# Side-chain replacements in a minibinder against a Streptomyces DNA-binding protein

The target is a DNA-binding protein from Streptomyces.

Target sequence: MSNEDKPAAAPRSLAEALRARDDASLSALLRARPDLITPVPTDLTQLATRAGTRASVVRALERLDRFTLQTAEALAVAPDPATYDELLALMAGDDADRAVTNALPRALAALRDQALVWGSDDRLRLVRTARELLAPSPSTRPRPASAPRSRRPRRACPRAGCRRS

Starting binder, the first reference: SEEEEEEEEEDYEEALKEFKEFFKENGLDFEEFAENFDENTLKSFVKGFKKSDPKSYLELIRIIMEAFR

Modelled complex:
Amino acid sequence: MSNEDKPAAAPRSLAEALRARDDASLSALLRARPDLITPVPTDLTQLATRAGTRASVVRALERLDRFTLQTAEALAVAPDPATYDELLALMAGDDADRAVTNALPRALAALRDQALVWGSDDRLRLVRTARELLAPSPSTRPRPASAPRSRRPRRACPRAGCRRS
Amino acid sequence: SEEEEEEEEEDYEEALKEFKEFFKENGLDFEEFAENFDENTLKSFVKGFKKSDPKSYLELIRIIMEAFR
Repeated sequence: MSNEDKPAAAPRSLAEALRARDDASLSALLRARPDLITPVPTDLTQLATRAGTRASVVRALERLDRFTLQTAEALAVAPDPATYDELLALMAGDDADRAVTNALPRALAALRDQALVWGSDDRLRLVRTARELLAPSPSTRPRPASAPRSRRPRRACPRAGCRRS
Repeated sequence: SEEEEEEEEEDYEEALKEFKEFFKENGLDFEEFAENFDENTLKSFVKGFKKSDPKSYLELIRIIMEAFR
């Protein structure tokens, strides 16, 4: 029999994070993102791959309430990975400290349940596709088009100043 | 074209029978599971069953049944 087992290694990917979740947690994911079983995945690795696709992530982000979406947007501009305290500082830099402090754990739990965020409170990671969608690169950014009508916390790009082509 | 459709229907019926036996063998209620899904979704489950390792698929089916309970 081996010695006391090693401390659980932090997951290195979304798939590893999903394999560490219990059945109730995975069931919550499927209730929140039913497109993940249409068609049915063959295992949790395939489920994780589908959960990170652009089409599925866009659909998931469109269903988030305002505060939960703002939480994801904060993570998109935060360090990668981020700590909970860094996330809280980004969200609660104003007079809304108590309301944000009280609401943030629930919003983060919602993001984790939907597999948009993974990792511990010391190493929060937003799924790469969500980070790309919510914090686009300034040098290659197309003008906002065909994106879902979710609100962005960033300054709106003036229509006249954003040219395609 | 018609012959291919008949063969696919027969293959599906066989796979569905095997999928129902899989539920029975593992003490799961197929009718309870099936109530939650339309025909196209059930076809996807049956096709996934044929492509997957049974133990991995059992784990997945249990998670899905819990999600829709």

Every structure and effect described here is a computed prediction rather than a measurement.

## Trial 1: alanine 67 to aspartate

For binding to the target, replacing the binder's alanine 67 with aspartate is predicted to be highly detrimental. In the reference, Ala67 in helix 4 rests against target Ser27, and its backbone forms a hydrogen bond with target Arg31. The variant cannot be placed reliably on the target. Aspartate adds both bulk and charge, which a snug site may be unable to accommodate, even with an arginine nearby.

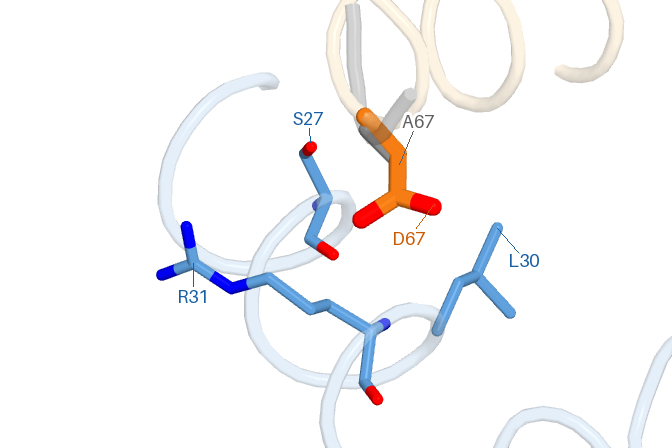
Alanine 67 to aspartate, with the old side chain in gray, the new one in orange, and target Ser27, Leu30 and Arg31 in blue. Throughout, dashed lines are the polar contacts of just the one model drawn; the text goes by what most predictions agree on, which may be fewer bonds.

## Trial 2: phenylalanine 68 to tyrosine

When binding is modelled for the phenylalanine 68 to tyrosine variant, the result is a gain over the reference. Either ring, projecting from helix 4, lies against target Ile37, while binder Leu60 loses its contact with target Pro41 in the variant. Tyrosine preserves the aromatic packing and adds a hydroxyl, but the contacts do not explain the gain. Tyr68 is carried forward in the new reference.

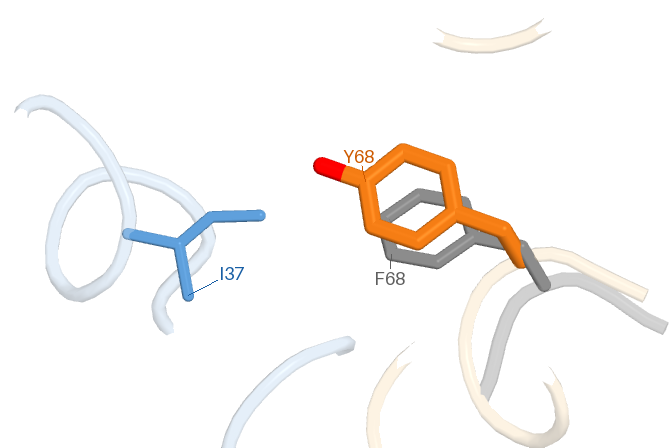
Phenylalanine 68 to tyrosine, beside target Ile37.

## Trial 3: isoleucine 64 to lysine

The isoleucine 64 to lysine variant is expected to bind more weakly than the reference. Binder Ile64, in helix 4, makes a hydrophobic contact with target Ile37, whereas the lysine variant has no dependable bound arrangement. A flexible, charged side chain is probably a poor partner for that nonpolar surface. Ile64 stays.

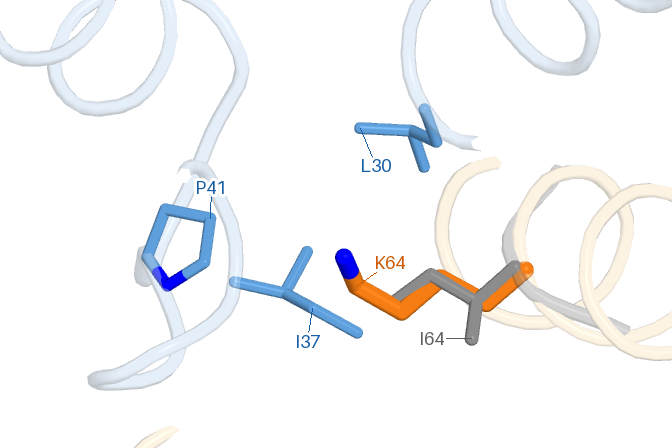
Isoleucine 64 to lysine, with the variant overlaid on the reference's pose near target Leu30, Ile37 and Pro41.

## Trial 4: alanine 67 to leucine

With alanine 67 changed to leucine, the binder's predicted hold on the target loosens sharply. Alanine's methyl group fits against target Ser27, but with leucine the binder's position becomes uncertain. Since a nonpolar replacement fares as poorly as the charged aspartate, size is the likely common problem. Ala67 is retained.

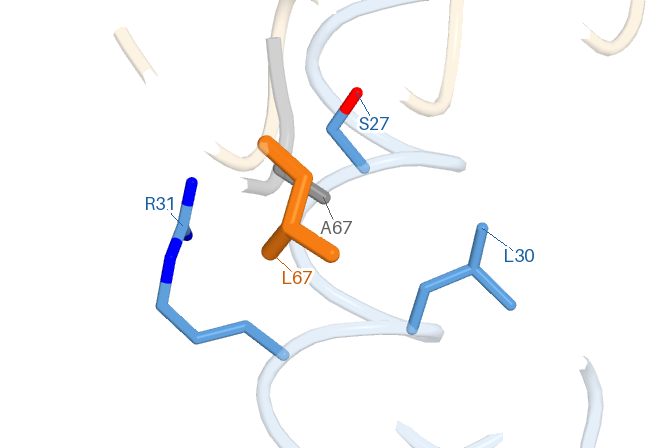
Alanine 67 to leucine, with target Ser27, Leu30 and Arg31.

## Trial 5: isoleucine 64 to methionine

For predicted binding, the replacement of isoleucine 64 by methionine is strongly detrimental. The reference has Ile64 against target Ile37, and the variant yields no trustworthy complex to compare with it. Methionine is also nonpolar, so hydrophobicity alone seems insufficient. Together with the lysine result, this suggests that compact, branched isoleucine fits where long, flexible chains do not. The reference stands.

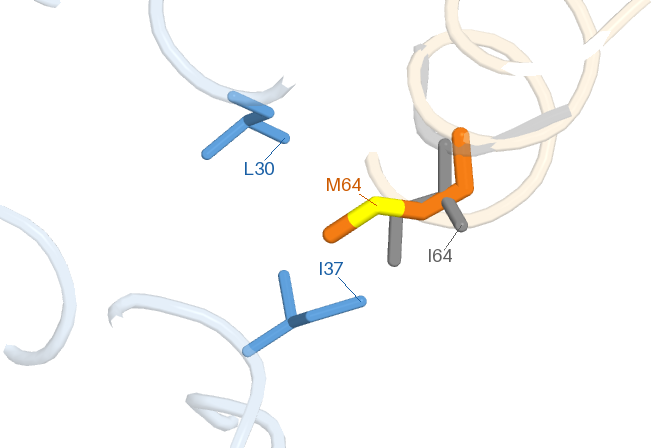
Isoleucine 64 to methionine, near target Leu30 and Ile37.

## Trial 6: glycine 48 to alanine

Computed binding for the glycine 48 to alanine variant shows a gain over the reference. Gly48, in the binder's helix 3, only grazes target Thr42, while alanine settles against target Val40. Binder Ser44 also gains a hydrogen bond to the Val40 backbone, and binder Leu60 regains target Pro41. The methyl group plausibly fills a small gap, and alanine may also steady the helix better than glycine does. Ala48 joins Tyr68 in the reference.

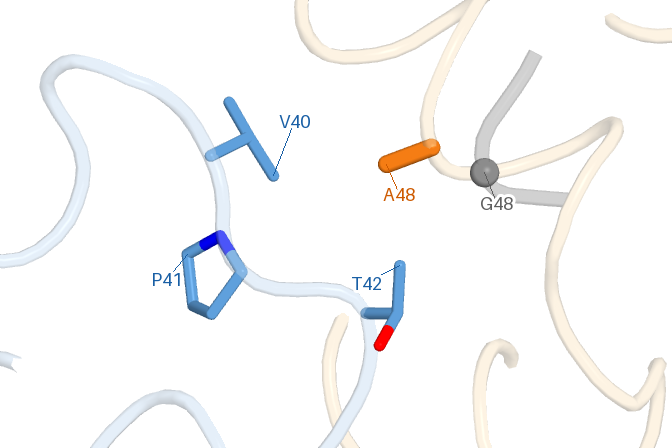
Glycine 48 to alanine, with target Val40, Pro41 and Thr42.

## Trial 7: alanine 67 to leucine, with Ala48 present

Built on the updated reference, the alanine 67 to leucine variant is expected to bind much more weakly. This time its contacts can be read. Leucine gives up alanine's contact with target Ser27, leans on target Leu30 and Arg31, and makes a backbone hydrogen bond to Arg31. Meanwhile the neighboring binder Tyr68 loses target Ile37. The larger side chain appears to make its new contacts by unseating this end of helix 4, and it is not kept.

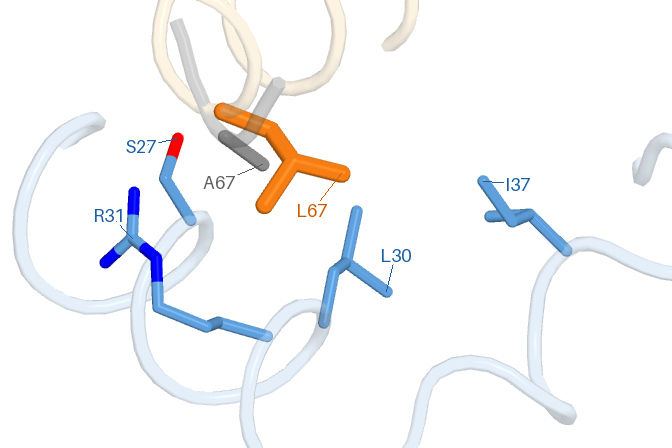
Alanine 67 to leucine, with target Ser27, Leu30, Arg31 and Ile37.

## Trial 8: leucine 60 to lysine

With leucine 60 changed to lysine, the modelled hold on the target loosens greatly. Leu60, in helix 4, sits against the ring of target Pro41, and no convincing placement emerges for the lysine variant. Proline offers a nonpolar surface that cannot compensate a buried charge, which may account for the loss. Leu60 remains.

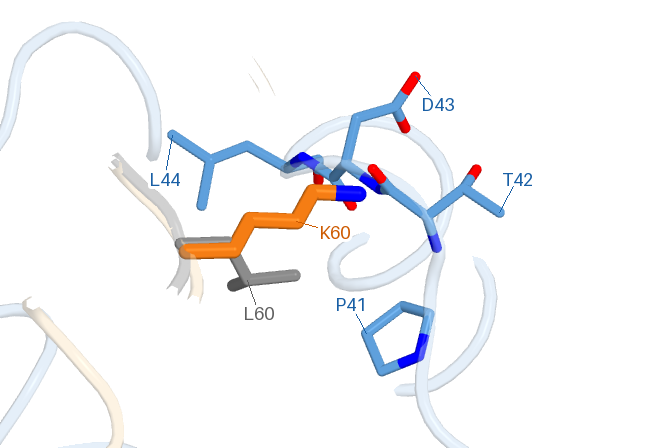
Leucine 60 to lysine, with the variant overlaid on the reference's pose near target Pro41, Thr42, Asp43 and Leu44.

## Trial 9: tyrosine 57 to leucine

For binding to the target, tyrosine 57 to leucine is computed to be very detrimental. Tyr57 extends from helix 4 to press on target Thr42, whereas leucine only brushes target Pro41 and Thr42. Binder Ser44 and Ala48 both lose their packing against target Val40. The reach and flat face of the ring probably help seat this target loop against helix 3 as well. The replacement is dropped.

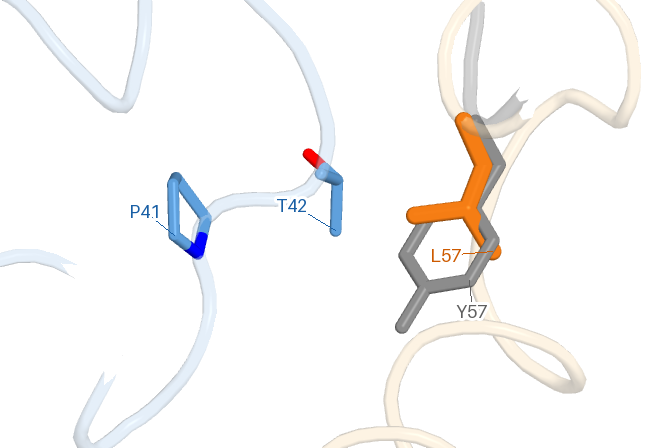
Tyrosine 57 to leucine, with the old binder overlaid on the new pose near target Pro41 and Thr42.

## Trial 10: tyrosine 57 to histidine

When binding is predicted for the tyrosine 57 to histidine variant, the result is a loss relative to the reference. Tyrosine's packing against target Thr42 gives way to glancing contact with target Pro41 and Thr42. The loss is milder than with leucine, and the helix 3 contacts survive. A smaller, more polar ring may do only part of tyrosine's job. The reference is unchanged.

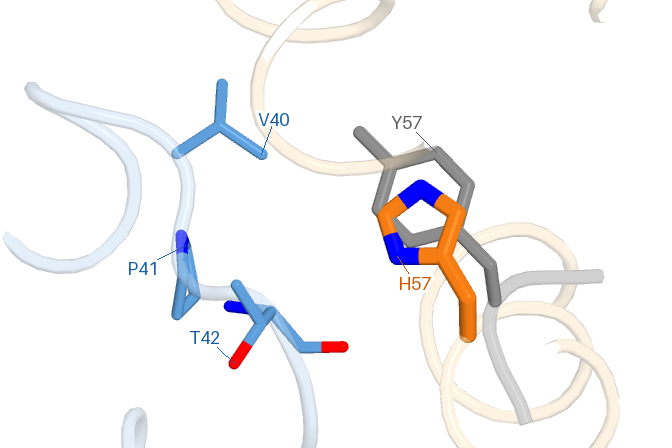
Tyrosine 57 to histidine, with target Val40, Pro41 and Thr42.

## Trial 11: glutamate 66 to lysine

The glutamate 66 to lysine variant is expected to bind about on par with the reference. Glu66, in helix 4, touches target Ser27 and lies near the similarly negative target Asp23. Lysine removes that pairing of like charges, contacts both residues and adds a backbone hydrogen bond to target Arg31. These contacts look favorable and leave the lack of a gain unexplained. Glu66 is kept.

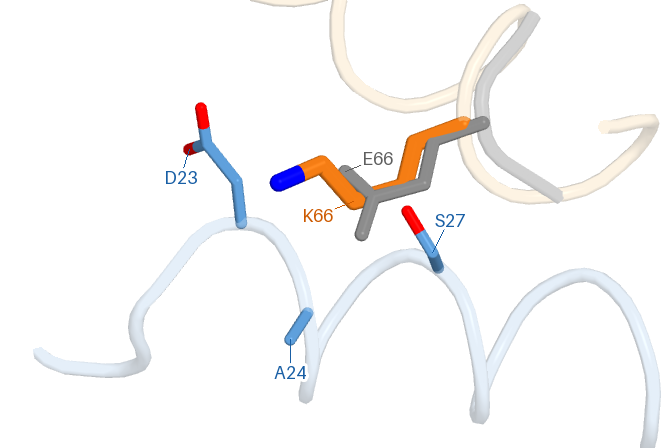
Glutamate 66 to lysine, near target Asp23, Ala24 and Ser27.

## Trial 12: phenylalanine 37 to isoleucine

With the binder's phenylalanine 37 changed to isoleucine, its predicted hold is essentially unchanged. Phe37 reaches from a binder loop to target Ile37, and its replacement makes no consistent contact with the target. Binder Tyr68 also loses target Ile37, and binder Ser44 loses its hydrogen bond to target Val40, while binder Ile63 gains target Leu30. Either these shifts offset one another or the lost contacts matter little. The reference keeps Phe37.

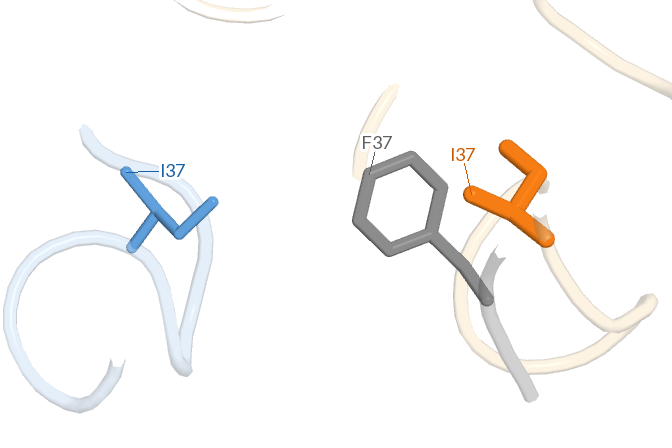
Binder phenylalanine 37 to isoleucine, beside the target's own Ile37.

## Trial 13: isoleucine 63 to tyrosine

For modelled binding, isoleucine 63 to tyrosine is severely detrimental. Ile63, in helix 4, nestles against target Asp23 and Leu26, with a backbone hydrogen bond to target Ser27. Tyrosine instead contacts target Arg21, Leu26 and Leu44 and hydrogen bonds to the backbone of target Leu18. Further along the helix, binder Glu66 loses target Ser27 and binder Tyr68 loses target Ile37. The ring seems too large to fit without displacing helix 4, so Ile63 stays.

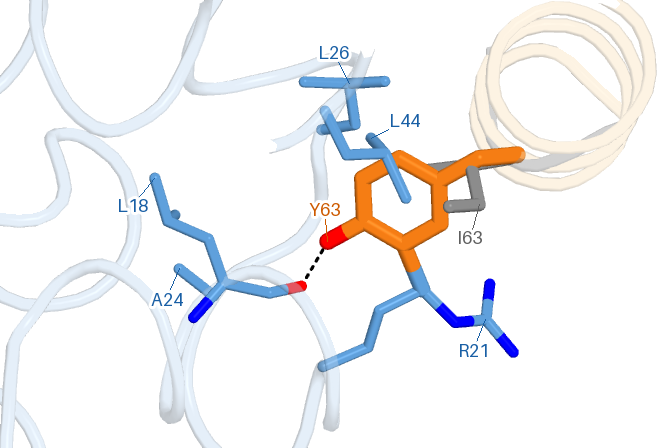
Isoleucine 63 to tyrosine, with the old binder overlaid on the new pose near target Leu18, Arg21, Ala24, Leu26 and Leu44.

## Trial 14: alanine 48 to leucine

Binding computed for the alanine 48 to leucine variant comes out as a loss against the reference. Leucine keeps alanine's contact with target Val40 and adds target Thr42, but binder Ser44 no longer hydrogen bonds to the Val40 backbone. That bond also disappears in trial 12 without a net penalty, so crowding between helix 3 and the target loop may be the better explanation. Ala48 is retained.

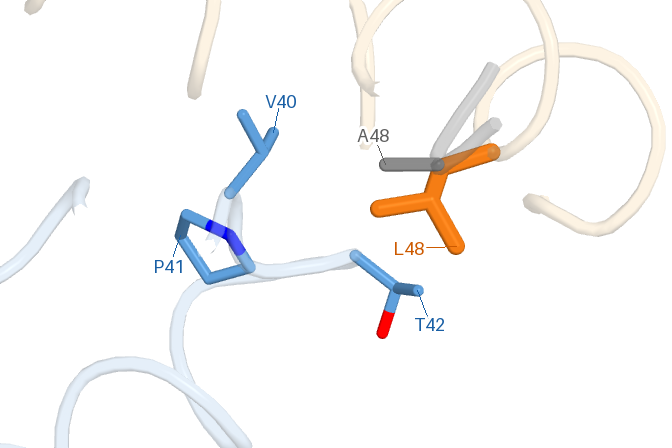
Alanine 48 to leucine, with target Val40, Pro41 and Thr42.

## Trial 15: isoleucine 63 to leucine

The isoleucine 63 to leucine variant is predicted to bind far more weakly than the reference. Both residues touch target Asp23 and Leu26 and make the backbone hydrogen bond to target Ser27. Only the packing of binder Ser44 against target Val40 is lost, which hardly explains so large an effect. As tyrosine also fares badly, the site may depend on isoleucine's particular shape, branched close to the backbone. The reference stands.

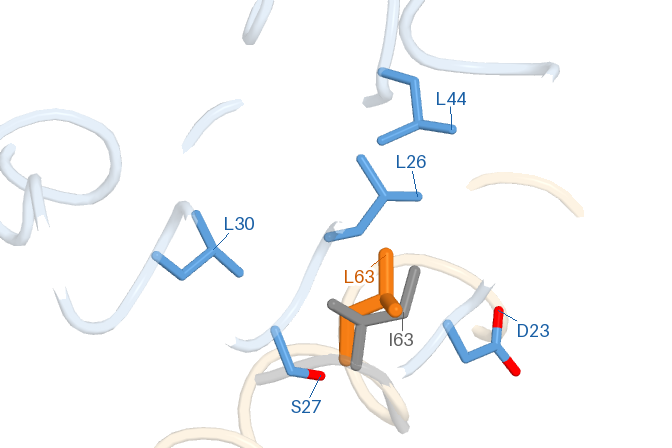
Isoleucine 63 to leucine, among target Asp23, Leu26, Ser27, Leu30 and Leu44.

## Trial 16: tyrosine 57 to phenylalanine

With tyrosine 57 changed to phenylalanine, the binder's predicted hold tightens. The ring keeps target Thr42 and now also meets target Val40. Binder Ser44 stops packing against Val40, and binder Ile63 picks up target Leu30. Removing the hydroxyl may let the ring settle closer to the nonpolar valine while preserving the reach that leucine and histidine lack. Phe57 enters the reference alongside Ala48 and Tyr68.

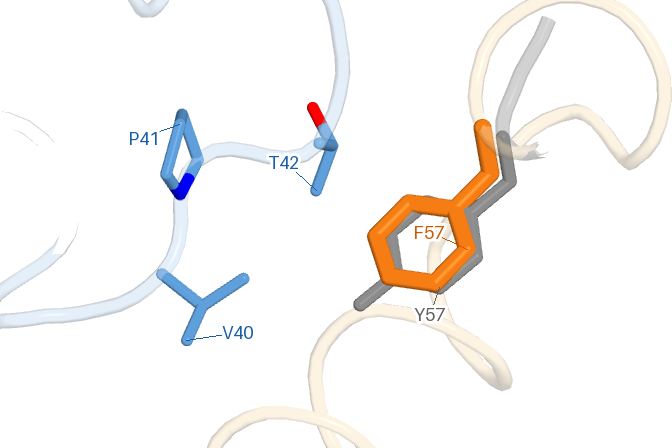
Tyrosine 57 to phenylalanine, with target Val40, Pro41 and Thr42.

## Trial 17: serine 56 to asparagine

For binding to the target, serine 56 to asparagine is predicted to be neutral. Either residue at this helix 4 position only skims target Thr42 and Asp43. Binder Ser44 recovers its packing against target Val40, to no evident benefit. The position probably lies at the rim of the interface, where either small polar side chain serves. Ser56 remains.

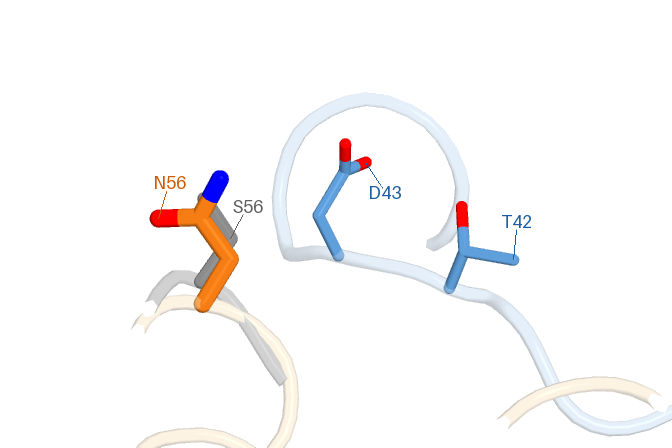
Serine 56 to asparagine, near target Thr42 and Asp43.

## Trial 18: lysine 51 to aspartate

When binding is modelled for the lysine 51 to aspartate variant, the result is near parity with the reference. Both side chains, on helix 3, make only marginal contact with target Thr42. Binder Ser44 gains packing against target Val40, while binder Ile63 loses target Leu30. Tolerance of a charge reversal suggests that this position mostly faces solvent. Lys51 is kept.

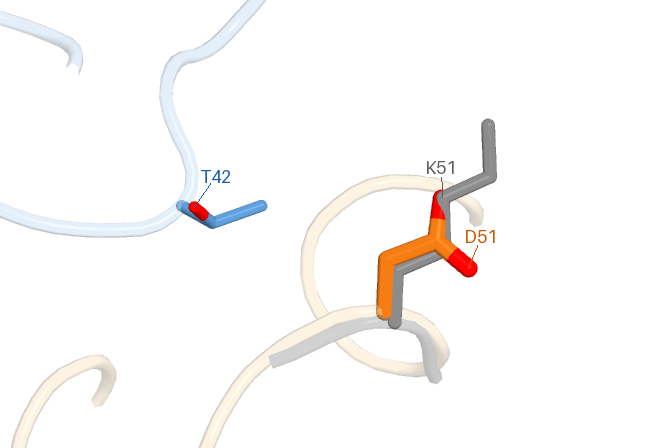
Lysine 51 to aspartate, beside target Thr42.

## The final design

The best design overall carries three replacements: glycine 48 to alanine, tyrosine 57 to phenylalanine and phenylalanine 68 to tyrosine. Its predicted binding is far better than that of the starting binder, and its interface is modelled with confidence.

Final sequence: SEEEEEEEEEDYEEALKEFKEFFKENGLDFEEFAENFDENTLKSFVKAFKKSDPKSFLELIRIIMEAYR

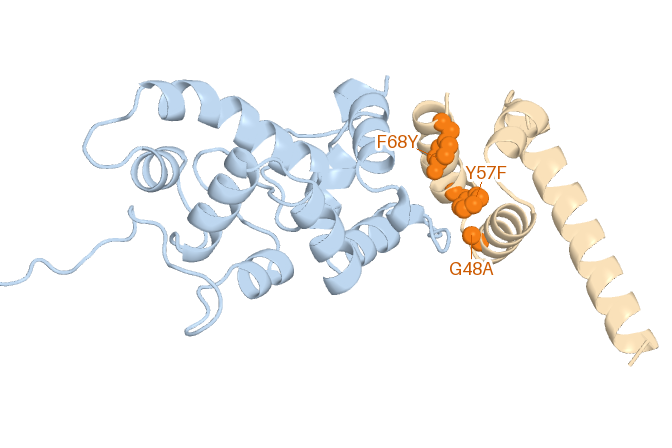
The whole final complex, with the target in pale blue, the binder in pale orange and the side chains that differ from the start as orange spheres.

## What this target wants from a binder

The predictions favor a closely fitted, largely nonpolar face on binder helix 4. Ile63 meets the target's helical Asp23, Leu26, Ser27 and Leu30, Ile64 meets target Ile37, and Leu60 covers target Pro41. Isoleucine is preferred at both 63 and 64, even over similar hydrophobic residues. Binder position 67 does best with a small alanine against target Ser27, and position 68 with tyrosine rather than phenylalanine against target Ile37.

Along the target loop from Val40 to Thr42, the predictions favor a nonpolar aromatic ring at binder position 57 and alanine at 48, where glycine seems too small and leucine too large. The single replacements tried at binder positions 37, 51, 56 and 66 make little difference.

The changes to avoid, as predicted, are charge at binder positions 60, 64 and 67, extra bulk at 48, 63 and 67, and smaller side chains at 57. New contacts made by a larger residue are no assurance of better predicted binding, particularly when its neighbors lose theirs.